# Tuning an antibody Fv against a UPF0223 family protein

The target was a UPF0223 family protein from Bacillaceae.

Target sequence: MSDQVYFPISQNWSTEEVIDVVQFFEVVHQAYMKGASREEIMSAYRAFQQVVPSKSEEKQHFKEYEKQSGEIPFYVVRNAKQAKAGAIIRMN

Starting Fv, with its heavy (H:) and light (L:) chains each numbered sequentially: VH: QVQLKQSGPGLVQPGGSLSITCTVSGFSLTGGFVHWVRQSPGKGLEWLGVIMTVNIKQYNTPFTSRLSINKDNSKSQVFFKMNSLQSNDTAIYYCARTDQRDDSLLVYWGQGTLVTVSA VL: DIQMTQSPVILSVSPGERVSFSCRASQSVGNYLHWYQQRTNGSPRLLIKYASTLESGIPSRFSGSGSGTDFTLSINSVESEDIADYYCQQSYKISLTFGAGTKLELK

The two are predicted to dock like this:
Amino acid sequence: MSDQVYFPISQNWSTEEVIDVVQFFEVVHQAYMKGASREEIMSAYRAFQQVVPSKSEEKQHFKEYEKQSGEIPFYVVRNAKQAKAGAIIRMN
Amino acid sequence: QVQLKQSGPGLVQPGGSLSITCTVSGFSLTGGFVHWVRQSPGKGLEWLGVIMTVNIKQYNTPFTSRLSINKDNSKSQVFFKMNSLQSNDTAIYYCARTDQRDDSLLVYWGQGTLVTVSA
Amino acid sequence: DIQMTQSPVILSVSPGERVSFSCRASQSVGNYLHWYQQRTNGSPRLLIKYASTLESGIPSRFSGSGSGTDFTLSINSVESEDIADYYCQQSYKISLTFGAGTKLELK
């Protein structure tokens, strides 16, 4: 990763809002690693949406995360939405 | 027992670079955030930046062009690098860690690294 | 950035006296205000978290109060080991800021 501040953390966010955004991307990462439950992903995504309600801003944050990490948050959320309760989402 | 140990003191020429390694023991790096704070006679305690989970970072605005914070979770090490140092960058540099990833309390502090920028 | 203003710069008191340290934020920080002690040659040590909650291992003579913009740290009976600098710090924004500190000294 670059040593610049690349991740789309808004300076307008409170510390709690920053933490909610970071926890969503951590759950995305877990889906690419050991897997994450549908419920964990959807709960983190809802908290993220409270901080970033605009779809255009969501797309910007998802693109920047993908650029930095190679992981695709959109697919993680889509797979979780399509899964049944209790499913484990694994992106490999 | 959580401990943060920092690499030793540094002497830097003007325009030079500073590198400090903070080694965390007794706790996983993925369990909390690591902040960097410096302390100088002229500016007191000054927050420099944080590295969070999934390599998410935030730097204090005046430092964004010359500061780089990275980590290696397998070695439990956080790496602080700052470029283009001048005399007013002389300070004690601290790494400090939260107890858990859902707060920004600076519970655990390293011993500090004195960095002197020669005049 | 949220500016943190501490007063006074120096407090001189006799052993056993009650002392109070003031901290004011330039905008509301809710209860995201923390107090640190720093002894000579030491690292900062967390005393009070979230304005009023005593950190584990801190003597009960320390207390904190306030919310929003105005905060107070108190020591109800100062002891010689309390000679230190005291700092407030907000965590409402991830860009943390500290006050300039108050030095406590004994007469």

Every structure and binding effect described here was computed, not measured.

## The heavy-chain loops

The first step combined H:p.Gly31Tyr with H:p.Asp103Gln, and predicted binding was stronger. In CDR-H1, H:Tyr31 grazed target Glu26, where glycine had made no steady contact. In CDR-H3, H:Gln103 packed against target Ile19, which aspartate had only brushed. A longer, uncharged side chain may suit that hydrophobic neighbor, though either substitution could have supplied the gain. This design became the current lead.

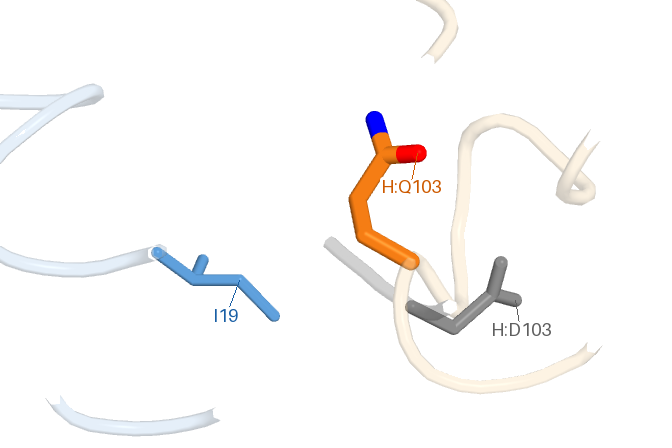
H:p.Asp103Gln beside target Ile19, with the old side chain in gray, the new one in orange and target residues in blue. Here and below, any dashes link polar atoms that lie close in one sampled model; a bond that most other predictions lack is treated as absent in the text.

Next, H:p.Asn55Tyr and H:p.Gln58Glu, both in CDR-H2, were predicted to stabilize the complex. H:Asn55 had lain against target Asp3, Gln4 and Val5, hydrogen-bonding to the Asp3 backbone. The tyrosine instead settled against target His29, Tyr65 and Ser69, a helical patch that plausibly offered its ring a firmer seat. H:Glu58 only skimmed target Ile9, where glutamine had packed, while H:Thr30 gained contact with target Glu26. Both substitutions joined the current lead.

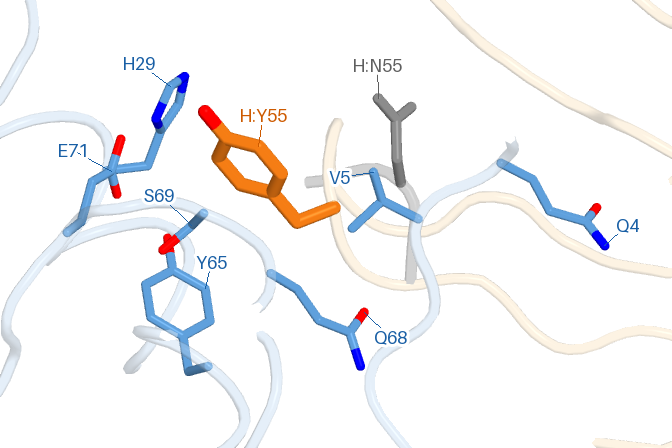
H:p.Asn55Tyr with target Gln4, Val5, His29, Tyr65 and Ser69.

The variant with H:p.Thr53Ser and L:p.Ser95Ala was a much poorer predicted binder. Without threonine's methyl group, H:Ser53 hardly reached target Glu26, and H:Thr30 also lost that contact. L:95 made no steady contact in either form, but nearby L:Lys93 lost its hydrogen bonds to the backbone of target Gln11 and Trp13. Either region could have caused the drop, and the pair was discarded.

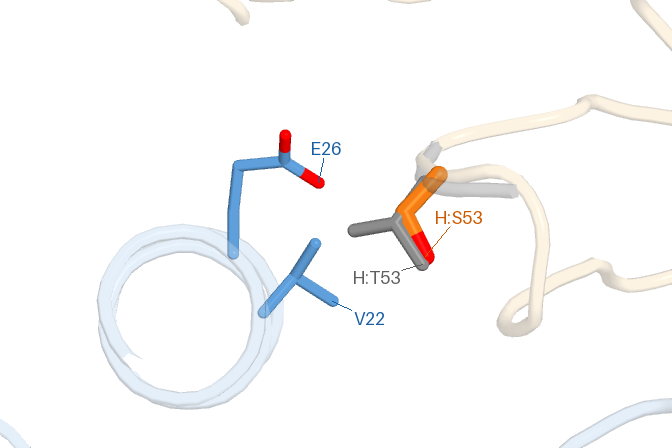
H:p.Thr53Ser near target Val22 and Glu26.

## CDR-H2, the light chain and the rim

H:p.Leu106Glu with L:p.Ser52Thr left predicted binding about the same. Neither position, in CDR-H3 and CDR-L2 respectively, touched the target steadily before or after, which probably explained why even a new charge was tolerated. H:Met52 slipped off target Val18 with no evident cost. The current lead stayed.

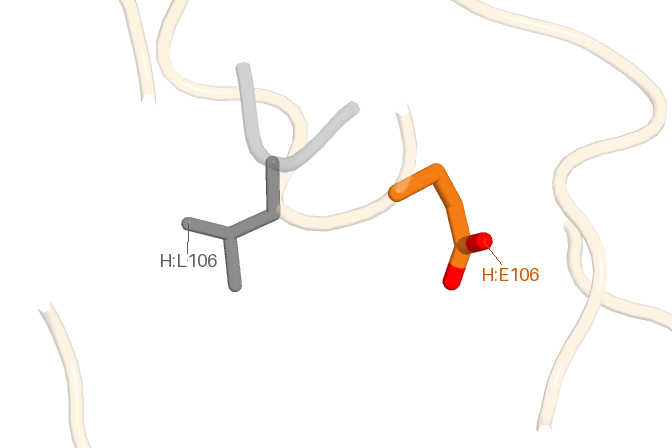
H:p.Leu106Glu, with the old binder laid onto the new pose and no target residue close enough to draw.

Combining H:p.Ile56Leu with L:p.Ser91Leu gave an equally good predicted binder, or nearly so. H:Leu56 kept isoleucine's hydrophobic contacts with target Val22 and Phe25 but lost Phe7 and Ile9. In CDR-L3, L:Leu91 preserved the main-chain hydrogen bond to target Thr15 and added packing against it. The loss and gain may have canceled, and neither substitution was kept.

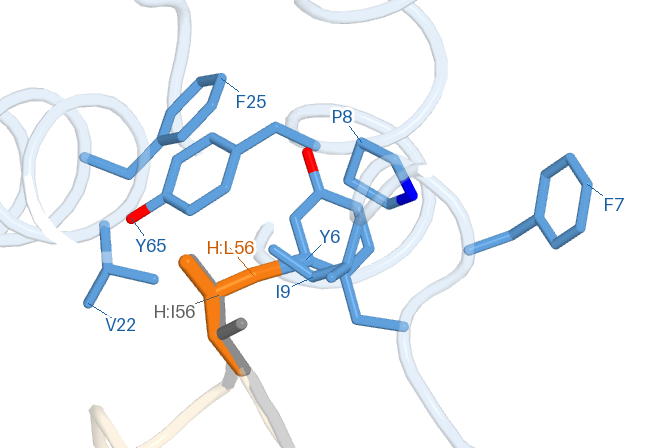
H:p.Ile56Leu among target Phe7, Ile9, Val22 and Phe25.

H:p.Tyr59Trp and L:p.Tyr92Leu were predicted to leave the stability of the complex essentially unchanged. The larger H:Trp59 still leaned on target Tyr6 and also reached Gln4. L:Leu92 gave up tyrosine's packing on target Ser14 but retained the hydrogen bonds to Thr15. Those bonds came from the binder's backbone, which suggested that the ring itself was dispensable. The current lead was retained.

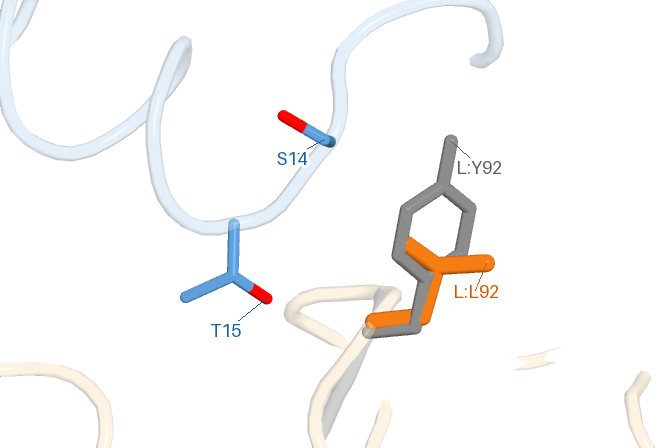
L:p.Tyr92Leu beside target Ser14 and Thr15.

With the reversion H:p.Tyr31Gly and the swap H:p.Lys57Arg, predicted binding again hardly moved. Glycine lost the contact with target Glu26, as did H:Thr30 and H:Thr53. H:Arg57 made no steady contact where lysine had brushed target Gln4, Tyr6 and Phe7. The contacts did not explain why these losses cost so little, but H:Tyr31 appeared not to be essential. Neither substitution was carried forward.

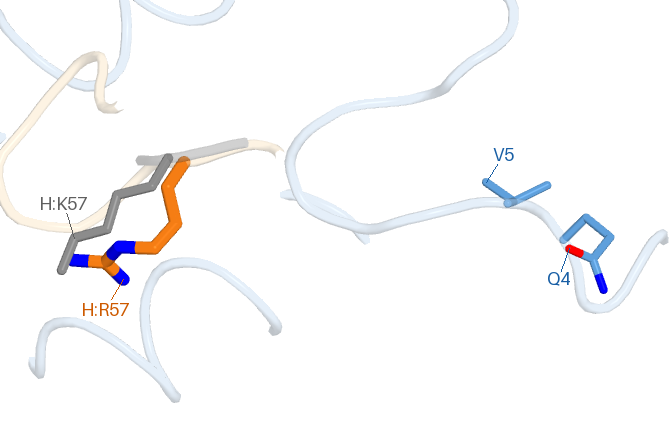
H:p.Lys57Arg near target Gln4 and Val5.

## The target surface from Ile19 to His29

H:p.Tyr31Arg plus H:p.Tyr55Glu was predicted to destabilize the complex severely. H:Arg31 formed no salt bridge with target Glu26, or any other steady contact. H:Glu55 left the His29, Tyr65 and Ser69 patch on the target, the pose shifted, and H:Ile56 came off target Phe25. Since H:31 had tolerated glycine, trading the H:55 ring for a carboxylate seemed the likelier cause, though arginine may have contributed. The variant was set aside.

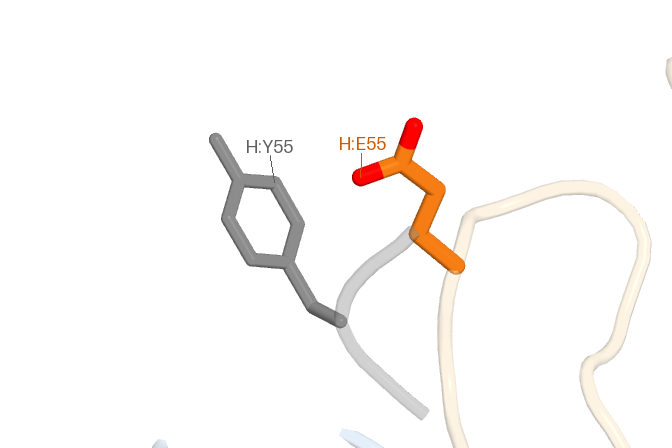
H:p.Tyr55Glu, with the old binder laid onto the new pose and no target residue near enough to show.

Predicted binding was also far weaker after H:p.Glu58Gly and H:p.Gln103Met. Methionine kept the contact with target Ile19 and added Thr15, while glycine, like the glutamate before it, only skimmed target Ile9. Elsewhere, H:Phe33 lost target Val22, H:Val54 lost His29 and H:Thr30 lost Glu26. Glycine may have loosened CDR-H2, or methionine may have nudged the Fv along the helix. The current lead stood.

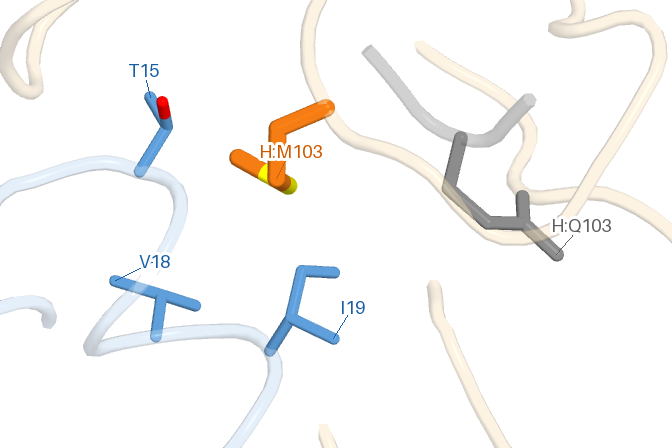
H:p.Gln103Met with target Thr15, Val18 and Ile19, the old binder laid onto the new pose.

Two CDR-H1 substitutions, H:p.Tyr31Ile and H:p.Phe33Met, produced a far poorer predicted binder. H:Ile31 made no steady contact in place of tyrosine's with target Glu26. H:Phe33 had spanned target Ile19 and Val22, whereas methionine held only Ile19. H:Tyr55 also moved away from target His29 and Tyr65 toward Asp3. A rigid ring at H:33 may have steadied the neighboring loop better than a flexible chain could. Both substitutions were dropped.

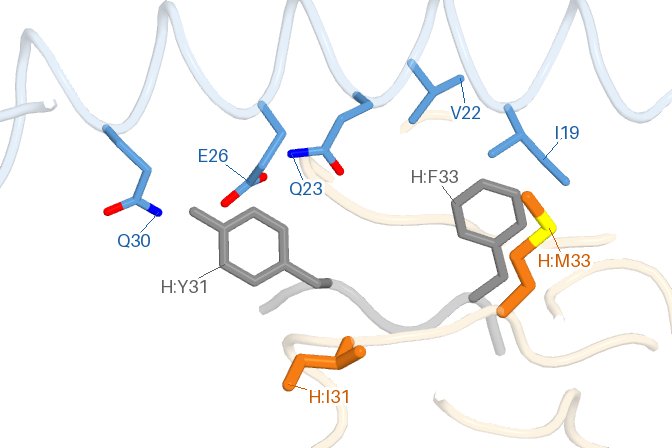
H:p.Phe33Met and H:p.Tyr31Ile facing target Ile19, Val22 and Glu26.

H:p.Tyr55Ser together with L:p.Lys93Gln made predicted binding much weaker. Serine, presumably too short, lost the packing against target His29, Tyr65 and Ser69. L:Gln93 kept its main-chain bond to target Thr15 but not lysine's bonds to the backbone of Gln11 and Trp13. Lysine's long reach and charged tip suit such backbone carbonyls. With both sites disturbed, the blame could not be divided, and the current lead remained.

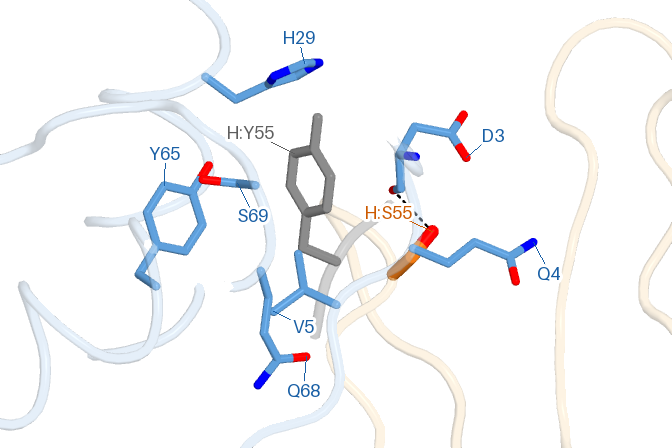
H:p.Tyr55Ser with target His29, Tyr65, Gln68 and Ser69.

The following step, H:p.Phe33Trp with H:p.Tyr59Gln, was predicted to destabilize the complex. Tryptophan kept target Ile19 and Val22 and added Val18, but H:Met52 lost Val18 and H:Val54 lost target His29. H:Gln59 gave up the aromatic contact with target Tyr6. Crowding by the bigger ring at H:33 or removal of the ring at H:59 could have been responsible. Neither was adopted.

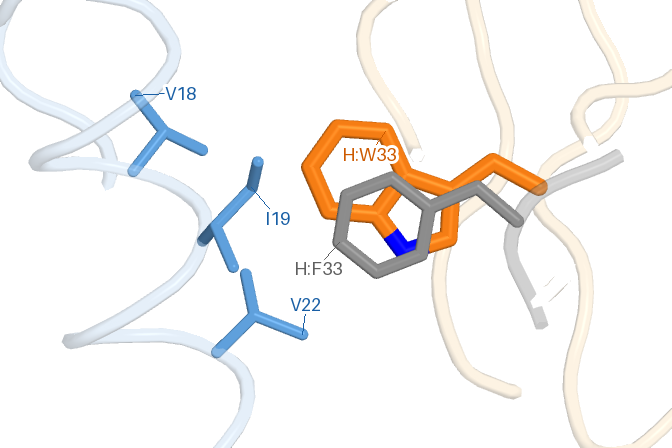
H:p.Phe33Trp against target Val18, Ile19 and Val22.

## CDR-H3, CDR-L3 and the start of the helix

After H:p.Tyr31Asn and H:p.Ser104Tyr, predicted binding was far weaker. H:Ser104 had sat lightly against target Thr15, Glu16 and Ile19. In the shifted pose, H:Tyr104 merely brushed target Ile9, and H:Asn31 grazed Thr15 instead of packing on Glu26. Such a large displacement suggested that a bulky ring did not fit where the serine had been, though the asparagine could not be excluded. The current lead was kept.

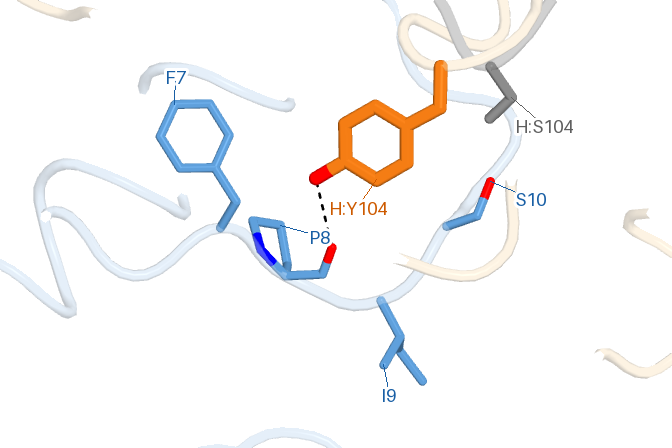
H:p.Ser104Tyr near target Phe7, Pro8, Ile9 and Ser10, with the old binder laid onto the new pose.

Pairing H:p.Ser104Tyr with the reversion H:p.Tyr55Asn also gave a much poorer predicted binder. No reliable pose emerged, so new contacts could not be read. The variant lacked the ring that had rested on target His29, Tyr65 and Ser69. Because earlier designs had docked with H:Asn55, bulk at H:104 again came under suspicion. This pair was abandoned too.

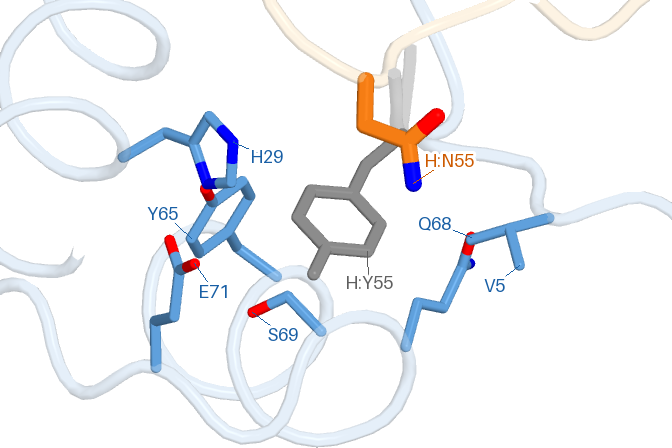
H:p.Tyr55Asn laid onto the earlier design's pose, near target His29, Tyr65 and Ser69.

In CDR-L3, L:p.Tyr92Leu and L:p.Ile94Ser were predicted to destabilize the complex greatly, and the binding pose became uncertain. Both original residues had hydrogen-bonded to target Thr15 through their backbones. L:Leu92 had been tolerated in another pairing, which pointed toward L:Ser94. The isoleucine, which had packed on target Val18 in the starting design, may have helped hold the loop in position. The current lead was unchanged.

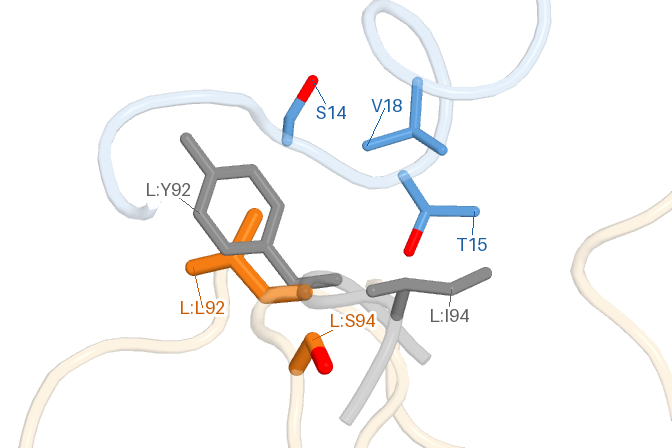
L:p.Tyr92Leu and L:p.Ile94Ser laid onto the earlier design's pose, beside target Ser14, Thr15 and Val18.

H:p.Thr98Tyr and H:p.Leu106Glu, both in CDR-H3, yielded a better predicted binder. Neither position touched the target steadily before or after, so the effect was probably indirect, through the loop's shape. H:Gln100 gained a hydrogen bond to target Glu16 as L:Tyr32 lost its own, and H:Gln103 came off target Ile19. L:Lys93 added a bond to the backbone of target Asn12. H:Glu106 had made little difference in its earlier pairing, hinting that H:Tyr98 or the combination mattered. Both entered the current lead.

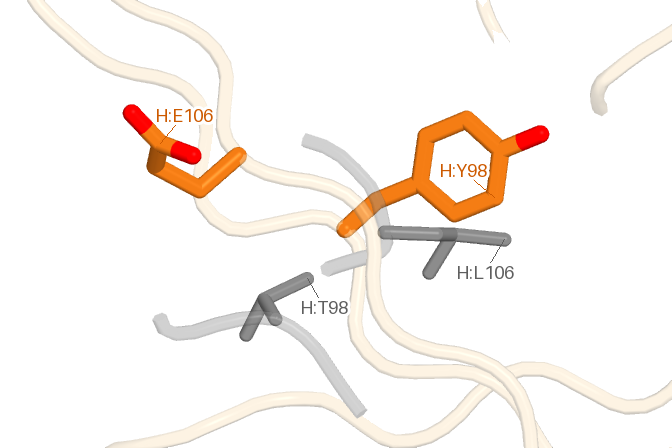
H:p.Thr98Tyr and H:p.Leu106Glu, with no target residue close enough to draw.

## The whole interface

That design was the best overall, with a confidently modeled interface and far stronger predicted binding than the start. It carried H:p.Gly31Tyr, H:p.Asn55Tyr, H:p.Gln58Glu, H:p.Thr98Tyr, H:p.Asp103Gln and H:p.Leu106Glu.

Final sequence: VH: QVQLKQSGPGLVQPGGSLSITCTVSGFSLTYGFVHWVRQSPGKGLEWLGVIMTVYIKEYNTPFTSRLSINKDNSKSQVFFKMNSLQSNDTAIYYCARYDQRDQSLEVYWGQGTLVTVSA VL: DIQMTQSPVILSVSPGERVSFSCRASQSVGNYLHWYQQRTNGSPRLLIKYASTLESGIPSRFSGSGSGTDFTLSINSVESEDIADYYCQQSYKISLTFGAGTKLELK

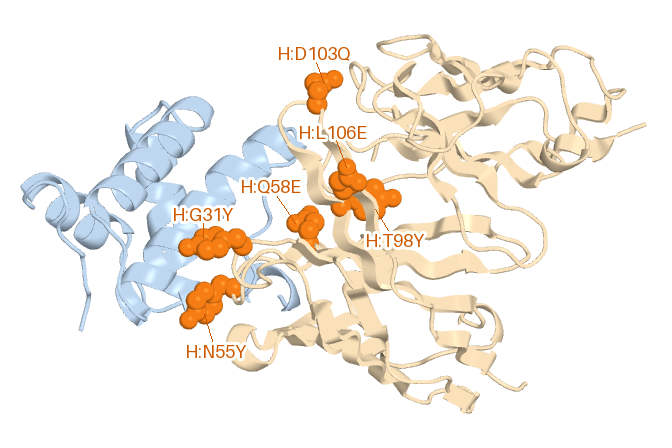
The final complex, with the target in pale blue, the binder in pale orange and side chains that differ from the start as orange spheres.

The predictions favored hydrophobic and aromatic side chains along the target's helical face: H:Phe33 on Ile19 and Val22, H:Met52 on Val22, isoleucine or leucine at H:56 on Val22 and Phe25, and H:Tyr55 on His29, Tyr65 and Ser69. At the start of the helix they favored polar contacts, with the backbone of L:91 to L:94 holding target Thr15, L:Lys93 reaching the preceding target loop and H:Gln100 bonding to target Glu16. The side chains at L:91 and L:92 had some latitude, whereas L:94, beside target Val18, seemed to need hydrophobic bulk.

Although every substitution was tested in a pair, the predictions argued against small or acidic residues at H:55, a bulky ring at H:104, serine at L:94 and replacing H:Phe33. They also favored leaving H:Thr53 and L:Lys93 in place and avoiding glycine at H:58. Extra contact at one position was no guarantee of stronger predicted binding, and CDR-H3 residues away from the target surface were worth varying.